# A nanobody interface on a bacterial cupin

The target was a bacterial cupin type-2 domain-containing protein: MEIRRADSRPSSKGPDEYFTGSVRIDPLIEAPDPARVRASSVTFEPGARTAWHTHPLGQTLIVTAGRGWVQEWGGPKKEIGPGDVVWIPPGVKHWHGATSTTQMTHIAIQEAFEGKAVEWLEKVSDEEYDA

The starting nanobody was: QVQLQESGGGLVQAGGSLRLSCAASGRTYSLGNMGWFRQAPGKEREFVATVIKIWGVPVYADFVKGRFTLSRDNAKNMVYLQMNSLKPEDTAVYYCGAAPGFLSKNDIEKIDYWGQGTQVTVSS

Numbering runs sequentially along each chain, without an antibody scheme, and residues belong to the nanobody unless marked as the target's. All structures and changes in binding described here were computed, and none was measured.

The site combined strands and loops. In CDR2, W55 lay against target P15, F19, I25, V118 and W120 and made a main-chain hydrogen bond with target A117, while V57 rested on target Y18 and W120. K53 and framework R72 formed salt bridges with target E30. In CDR3, P100 met target P10, and F102 met target S12 and I25. Each mutant was built on, and compared with, the best design up to that point, called the baseline.

## CDR2 at target E30 and the hydrophobic patch

K53→T was computed to be strongly unfavorable. Lysine had lain against target E30 and paired with its charge, whereas the mutant could not be placed reliably. Threonine is short and neutral, and probably could not replace that interaction.

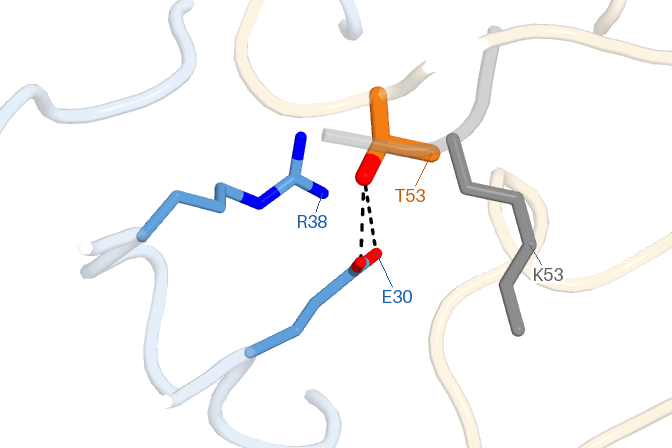
K53→T beside target E30 and R38, with the old side chain gray, the new one orange and target residues blue. Only one of the repeated predictions is pictured each time, with dashes for its possible hydrogen bonds; the discussion ignores those that don't recur across predictions.

With W55→I, predicted affinity fell sharply. The tryptophan had spanned the nonpolar patch from target P15 to W120, and without it no dependable binding mode emerged. Isoleucine is also hydrophobic, but presumably covered too little surface.

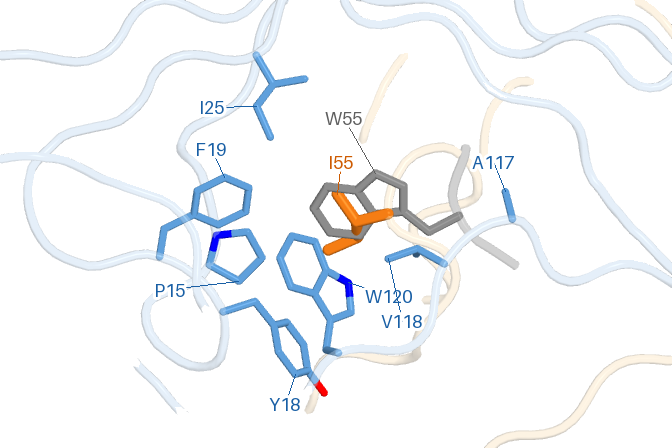
W55→I among target P15, F19, I25, V118 and W120.

## CDR3 along the target's S12–Y18 stretch

S104→P was predicted to stabilize the complex and became the baseline. Serine had grazed target P15, and proline made no persistent contact. However, neighboring K105 gained a salt bridge with target E17, while K53 lost its bridge with target E30. Proline restricts the backbone and may have held CDR3 in a shape that presented K105 better.

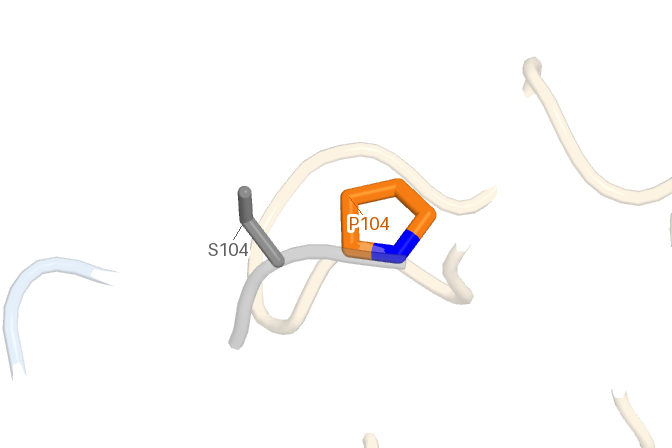
S104→P, with the old binder laid onto the new pose.

Computed binding went down with F102→Y. Phenylalanine had rested against target S12, P15 and I25, with a backbone hydrogen bond to that serine, but tyrosine kept only a faint contact with target S12. The added hydroxyl was probably hard to accommodate on this largely nonpolar surface.

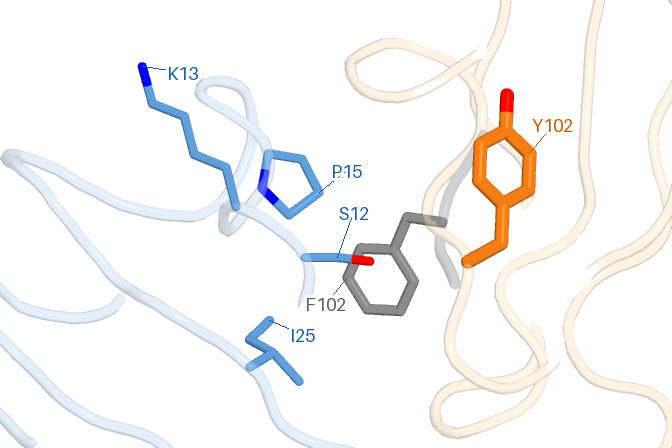
F102→Y near target S12, P15 and I25.

K53→T, repeated on the P104 baseline, again lowered predicted affinity greatly and left the pose uncertain. Here lysine had contacted target E30 without a salt bridge and made a backbone hydrogen bond to target R38. Its long side chain may therefore have mattered for shape as well as charge.

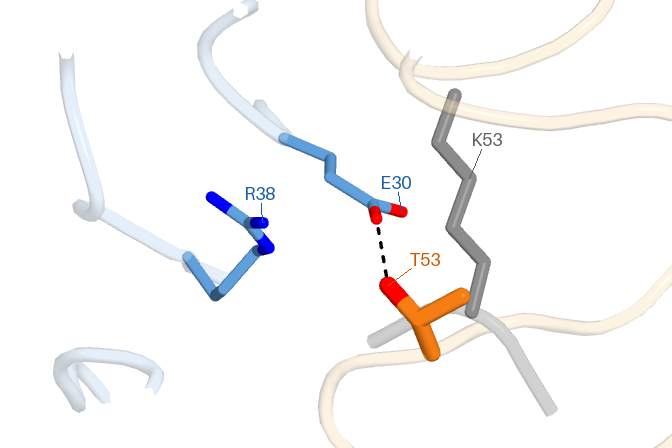
K53→T near target E30 and R38.

S30→R + P58→T + G101→D + F102→I was computed to be favorable, and all four mutations were carried forward. R30 in CDR1 hydrogen-bonded to the backbone of target S8, where serine had made no lasting contact. I102 kept the contacts with target S12, P15 and I25, though not the hydrogen bond. D101 only brushed target S12, and T58 gave up proline's light touch on target Y18.

Elsewhere, R72 regained its bridge with target E30 and P104 settled against target P15. Against this, D73 approached the like-charged target D33, I54 left target E30, and V57 loosened from target Y18 and W120. No single mutation could be credited.

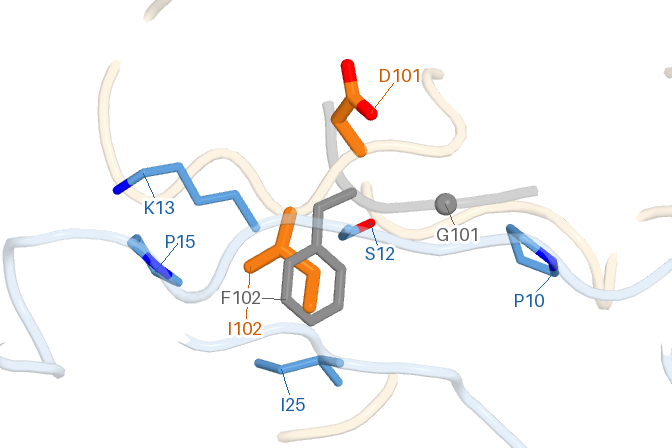
F102→I and G101→D beside target P10, S12, P15 and I25.

## The CDR2 tip and its flanks

G56→E was predicted to destabilize the complex severely. Glycine had just reached target G115 and K116, and the mutant had no trustworthy pose. Despite the nearby positive charges, a side chain here may have crowded the target loop or distorted the backbone next to W55.

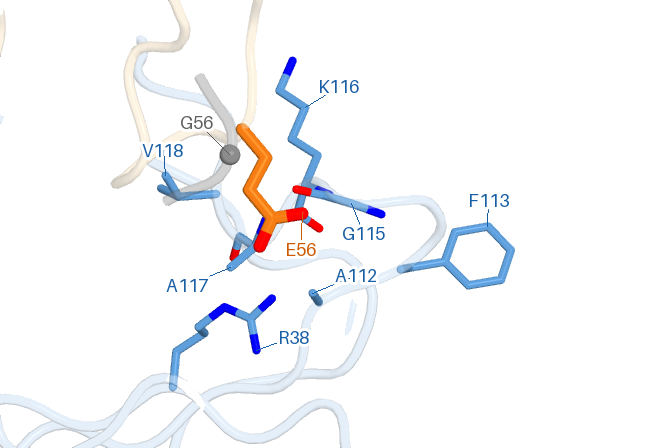
G56→E laid onto the earlier pose, near target R38, G115 and K116.

Predicted affinity fell steeply with W55→M. Tryptophan's contacts by now included target Y18, but the methionine mutant could not be positioned with confidence. A flexible nonpolar chain seemed a poor substitute for a broad, rigid ring.

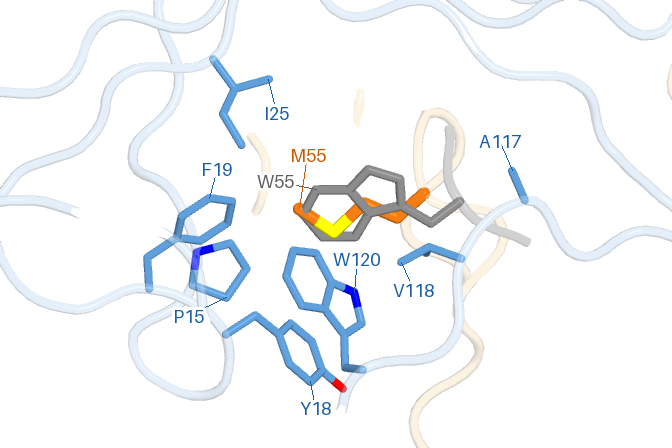
W55→M among target P15, Y18, F19, I25 and W120.

Y29→L + R30→K + G56→D + I102→V was computed to be highly unfavorable. The original residues had met the target at R4, S8, G115–K116 and the S12–P15–I25 surface, respectively, and no reliable arrangement replaced them. Three changes were fairly conservative, making the lost glycine a plausible but unisolated cause.

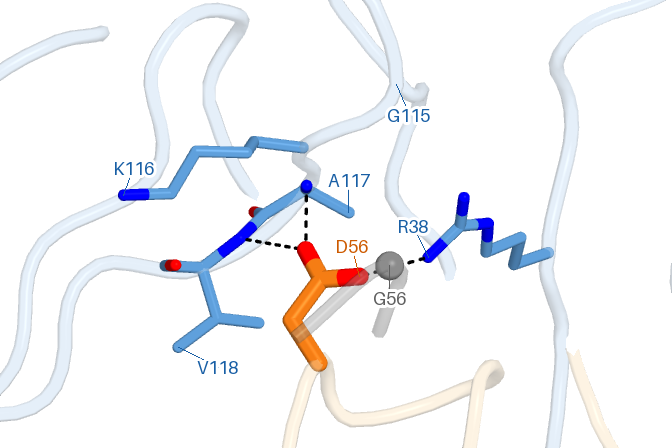
G56→D near target R38, G115, K116 and A117.

Computed binding also dropped far below the baseline with G56→N. Glycine's light contact with target G115 and K116 gave way to an undefined pose. Because asparagine is neutral, negative charge alone could not explain the losses at this position.

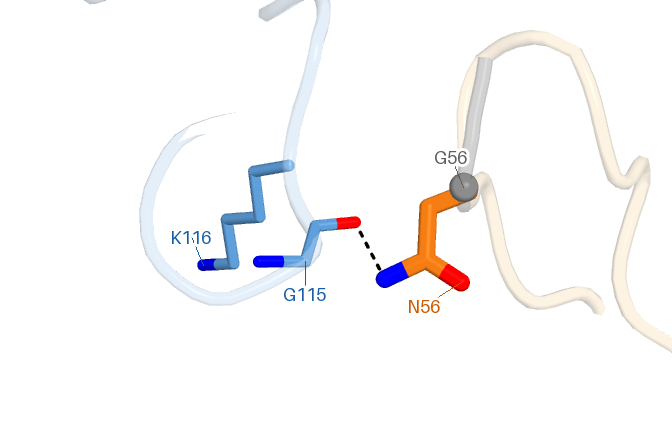
G56→N beside target G115 and K116.

For R27→F + K53→N + I54→L + G56→I, predicted affinity fell markedly. Position 27 stayed clear of the target. N53 replaced lysine's contact with hydrogen bonds to target E30 and R38. Where the old residues had only grazed the surface, L54 pressed against target E30 and S40, and I56 against target R38, G115 and K116. Yet R30 lost target S8, R72 lost target E30, and P104 lost a contact with target Y18. A bulkier CDR2 may have displaced the rest of the nanobody.

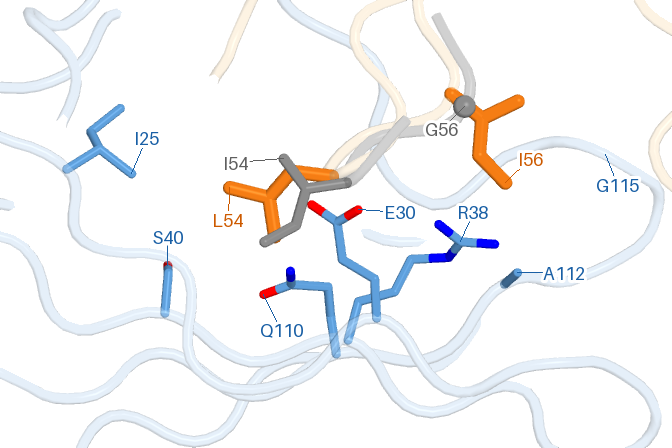
I54→L and G56→I near target E30, R38, S40 and G115.

R27→S + K53→F + G56→I + I102→F was predicted to be strongly destabilizing. Position 27 again made no steady contact. F53 lost lysine's contact with target E30 and made a backbone hydrogen bond to target R38, while I56 leaned into that arginine and target G115–A117. F102 recovered the hydrogen bond to target S12 and exchanged target P15 for P27. R30 and P104 again lost target S8 and Y18, consistent with a similar displacement.

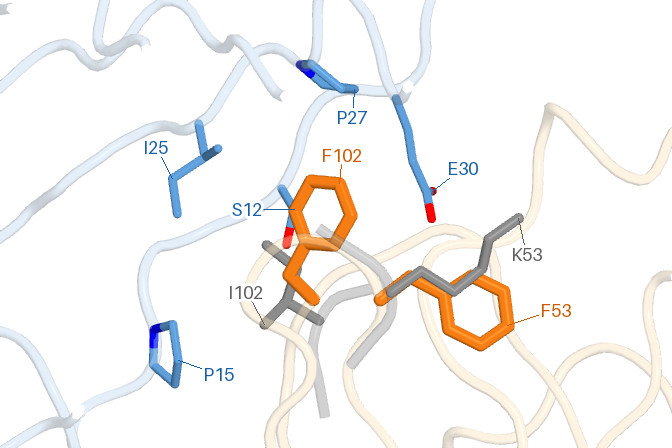
I102→F and K53→F near target S12, P15, I25, P27 and E30.

W55→I, now on the I102 baseline, was again computed to be very unfavorable. No credible pose replaced the ring's wide contact, so the changes accepted elsewhere had not made tryptophan dispensable.

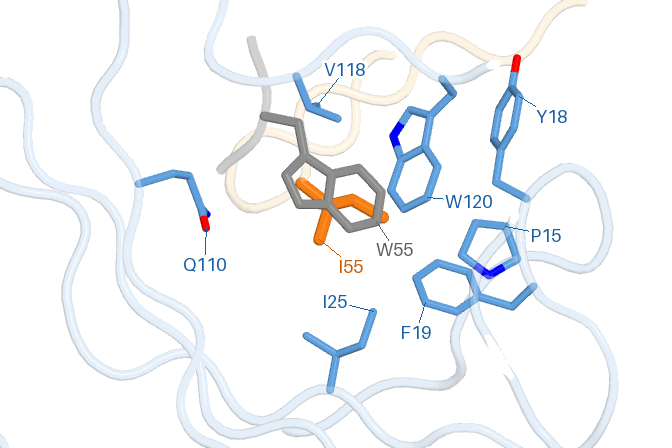
W55→I among target P15, Y18, F19, I25 and W120.

W55→Q sent computed binding sharply down and also left the placement unresolved. Glutamine offered a polar amide where tryptophan had covered aromatic and aliphatic side chains, so it probably lacked both the area and the chemistry.

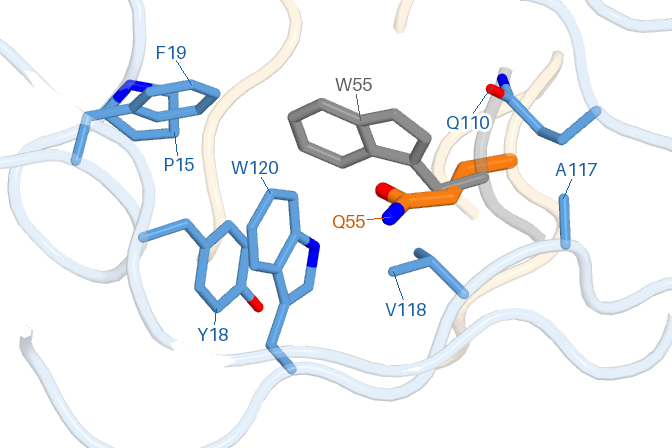
W55→Q laid onto the earlier pose, near target Y18, F19 and W120.

## CDR1 and CDR2 together

Predicted affinity fell heavily with Y29→E + R30→E + W55→G + V57→K. These residues had touched target R4, target S8, the hydrophobic patch and its rim, respectively, and the mutant could not be docked convincingly. Losing tryptophan could have sufficed, so little was learned about the new charges.

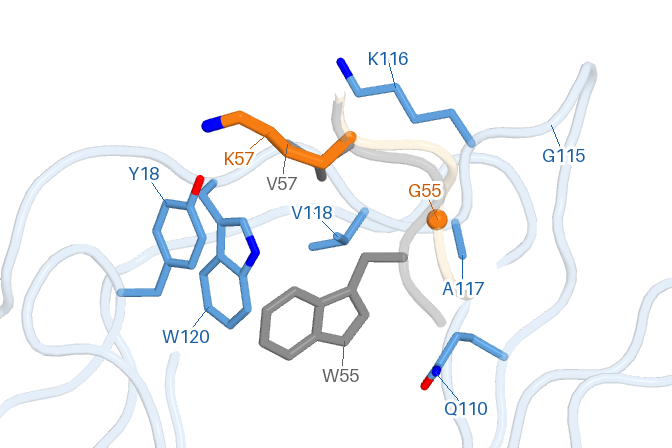
W55→G and V57→K laid onto the earlier pose, near target Y18, V118 and W120.

Y29→R + G56→A + V57→T + D101→S was computed to be far less favorable than the baseline. R29 traded tyrosine's contact with target R4 for a salt bridge with target E2. T57 sat more closely than valine against target Y18 and W120, hydrogen-bonding to the latter. A56 and S101 made only glancing contacts, like their predecessors. D73 moved away from target D33, but P104 lost target Y18. These mostly attractive changes did not explain the result, although glycine 56 had once more been replaced.

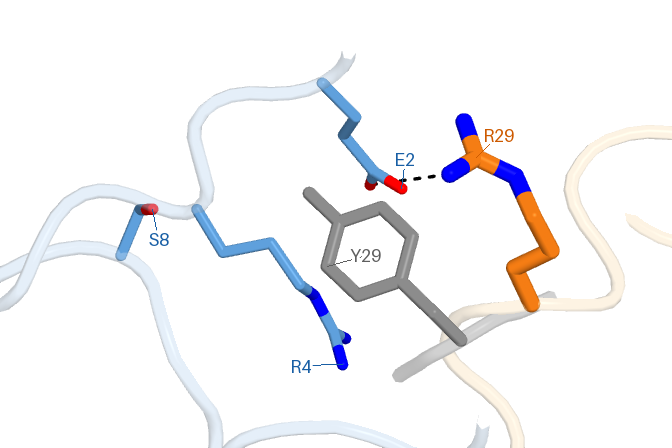
Y29→R near target E2, R4 and S8.

## The CDR2 and CDR3 backbones

G56→V was predicted to destabilize the complex greatly, with no reliable pose. Acidic, neutral polar and nonpolar replacements had thus all fared badly beside target G115 and K116, suggesting a need for glycine's small size or backbone freedom.

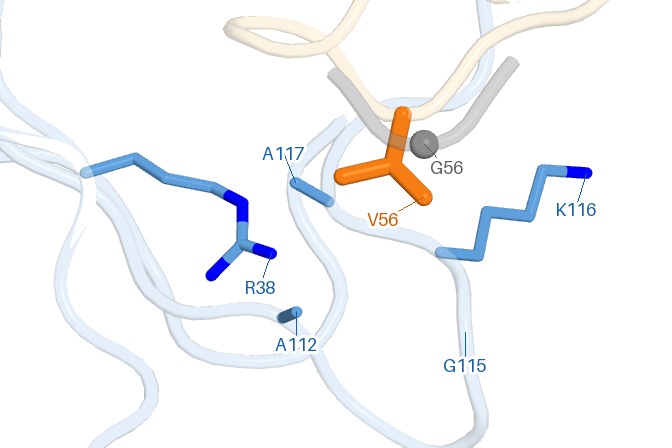
G56→V near target R38, G115, K116 and A117.

With P100→E, predicted affinity rose, and the mutation was kept. Both residues merely skimmed target S12, so direct contacts did not explain the gain. Removing proline may have let CDR3 settle differently.

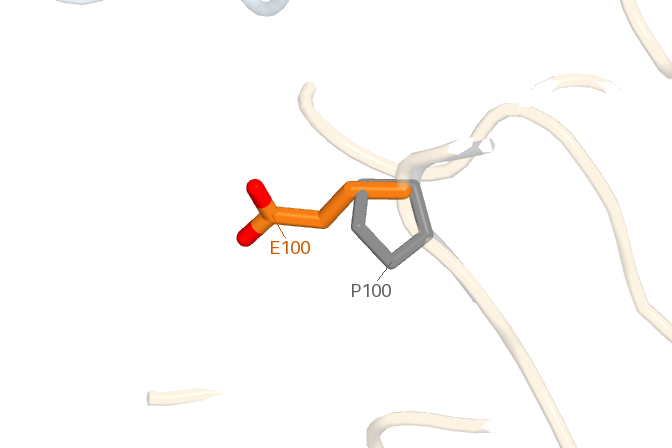
P100→E, with no target residue close enough to be drawn.

## The assembled interface

The best design overall carried S30→R + P58→T + P100→E + G101→D + F102→I + S104→P: QVQLQESGGGLVQAGGSLRLSCAASGRTYRLGNMGWFRQAPGKEREFVATVIKIWGVTVYADFVKGRFTLSRDNAKNMVYLQMNSLKPEDTAVYYCGAAEDILPKNDIEKIDYWGQGTQVTVSS

Its computed binding was far better than that of the starting nanobody, and its interface was predicted with moderate confidence. K53 again formed a salt bridge with target E30, I54 lay against target P27, and N74 hydrogen-bonded to the backbone of target A31.

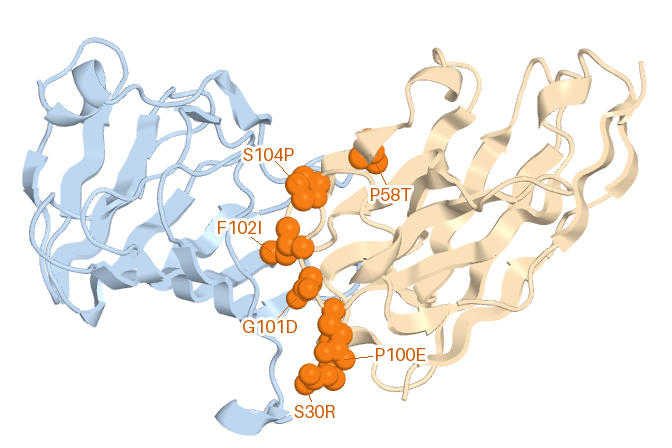
The final complex, with the target pale blue, the nanobody pale orange and side chains that differ from the start as orange spheres.

## What the target asked of a binder

The predictions favored a CDR2 with tryptophan at 55 covering the target's hydrophobic patch, glycine at 56 beside the target's G115–K116 loop, and lysine at 53 reaching target E30 alongside R72. In CDR3, they favored a nonpolar isoleucine or phenylalanine at 102, proline at 104 with K105 facing target E17, and glutamate over proline at 100. Y29 and R30 extended the interface to target R4 and S8, although neither was tested alone.

They disfavored smaller or polar replacements for W55, every side chain tried at 56, threonine at 53 and tyrosine at 102. New local contacts did not ensure better predicted binding when contacts elsewhere were lost.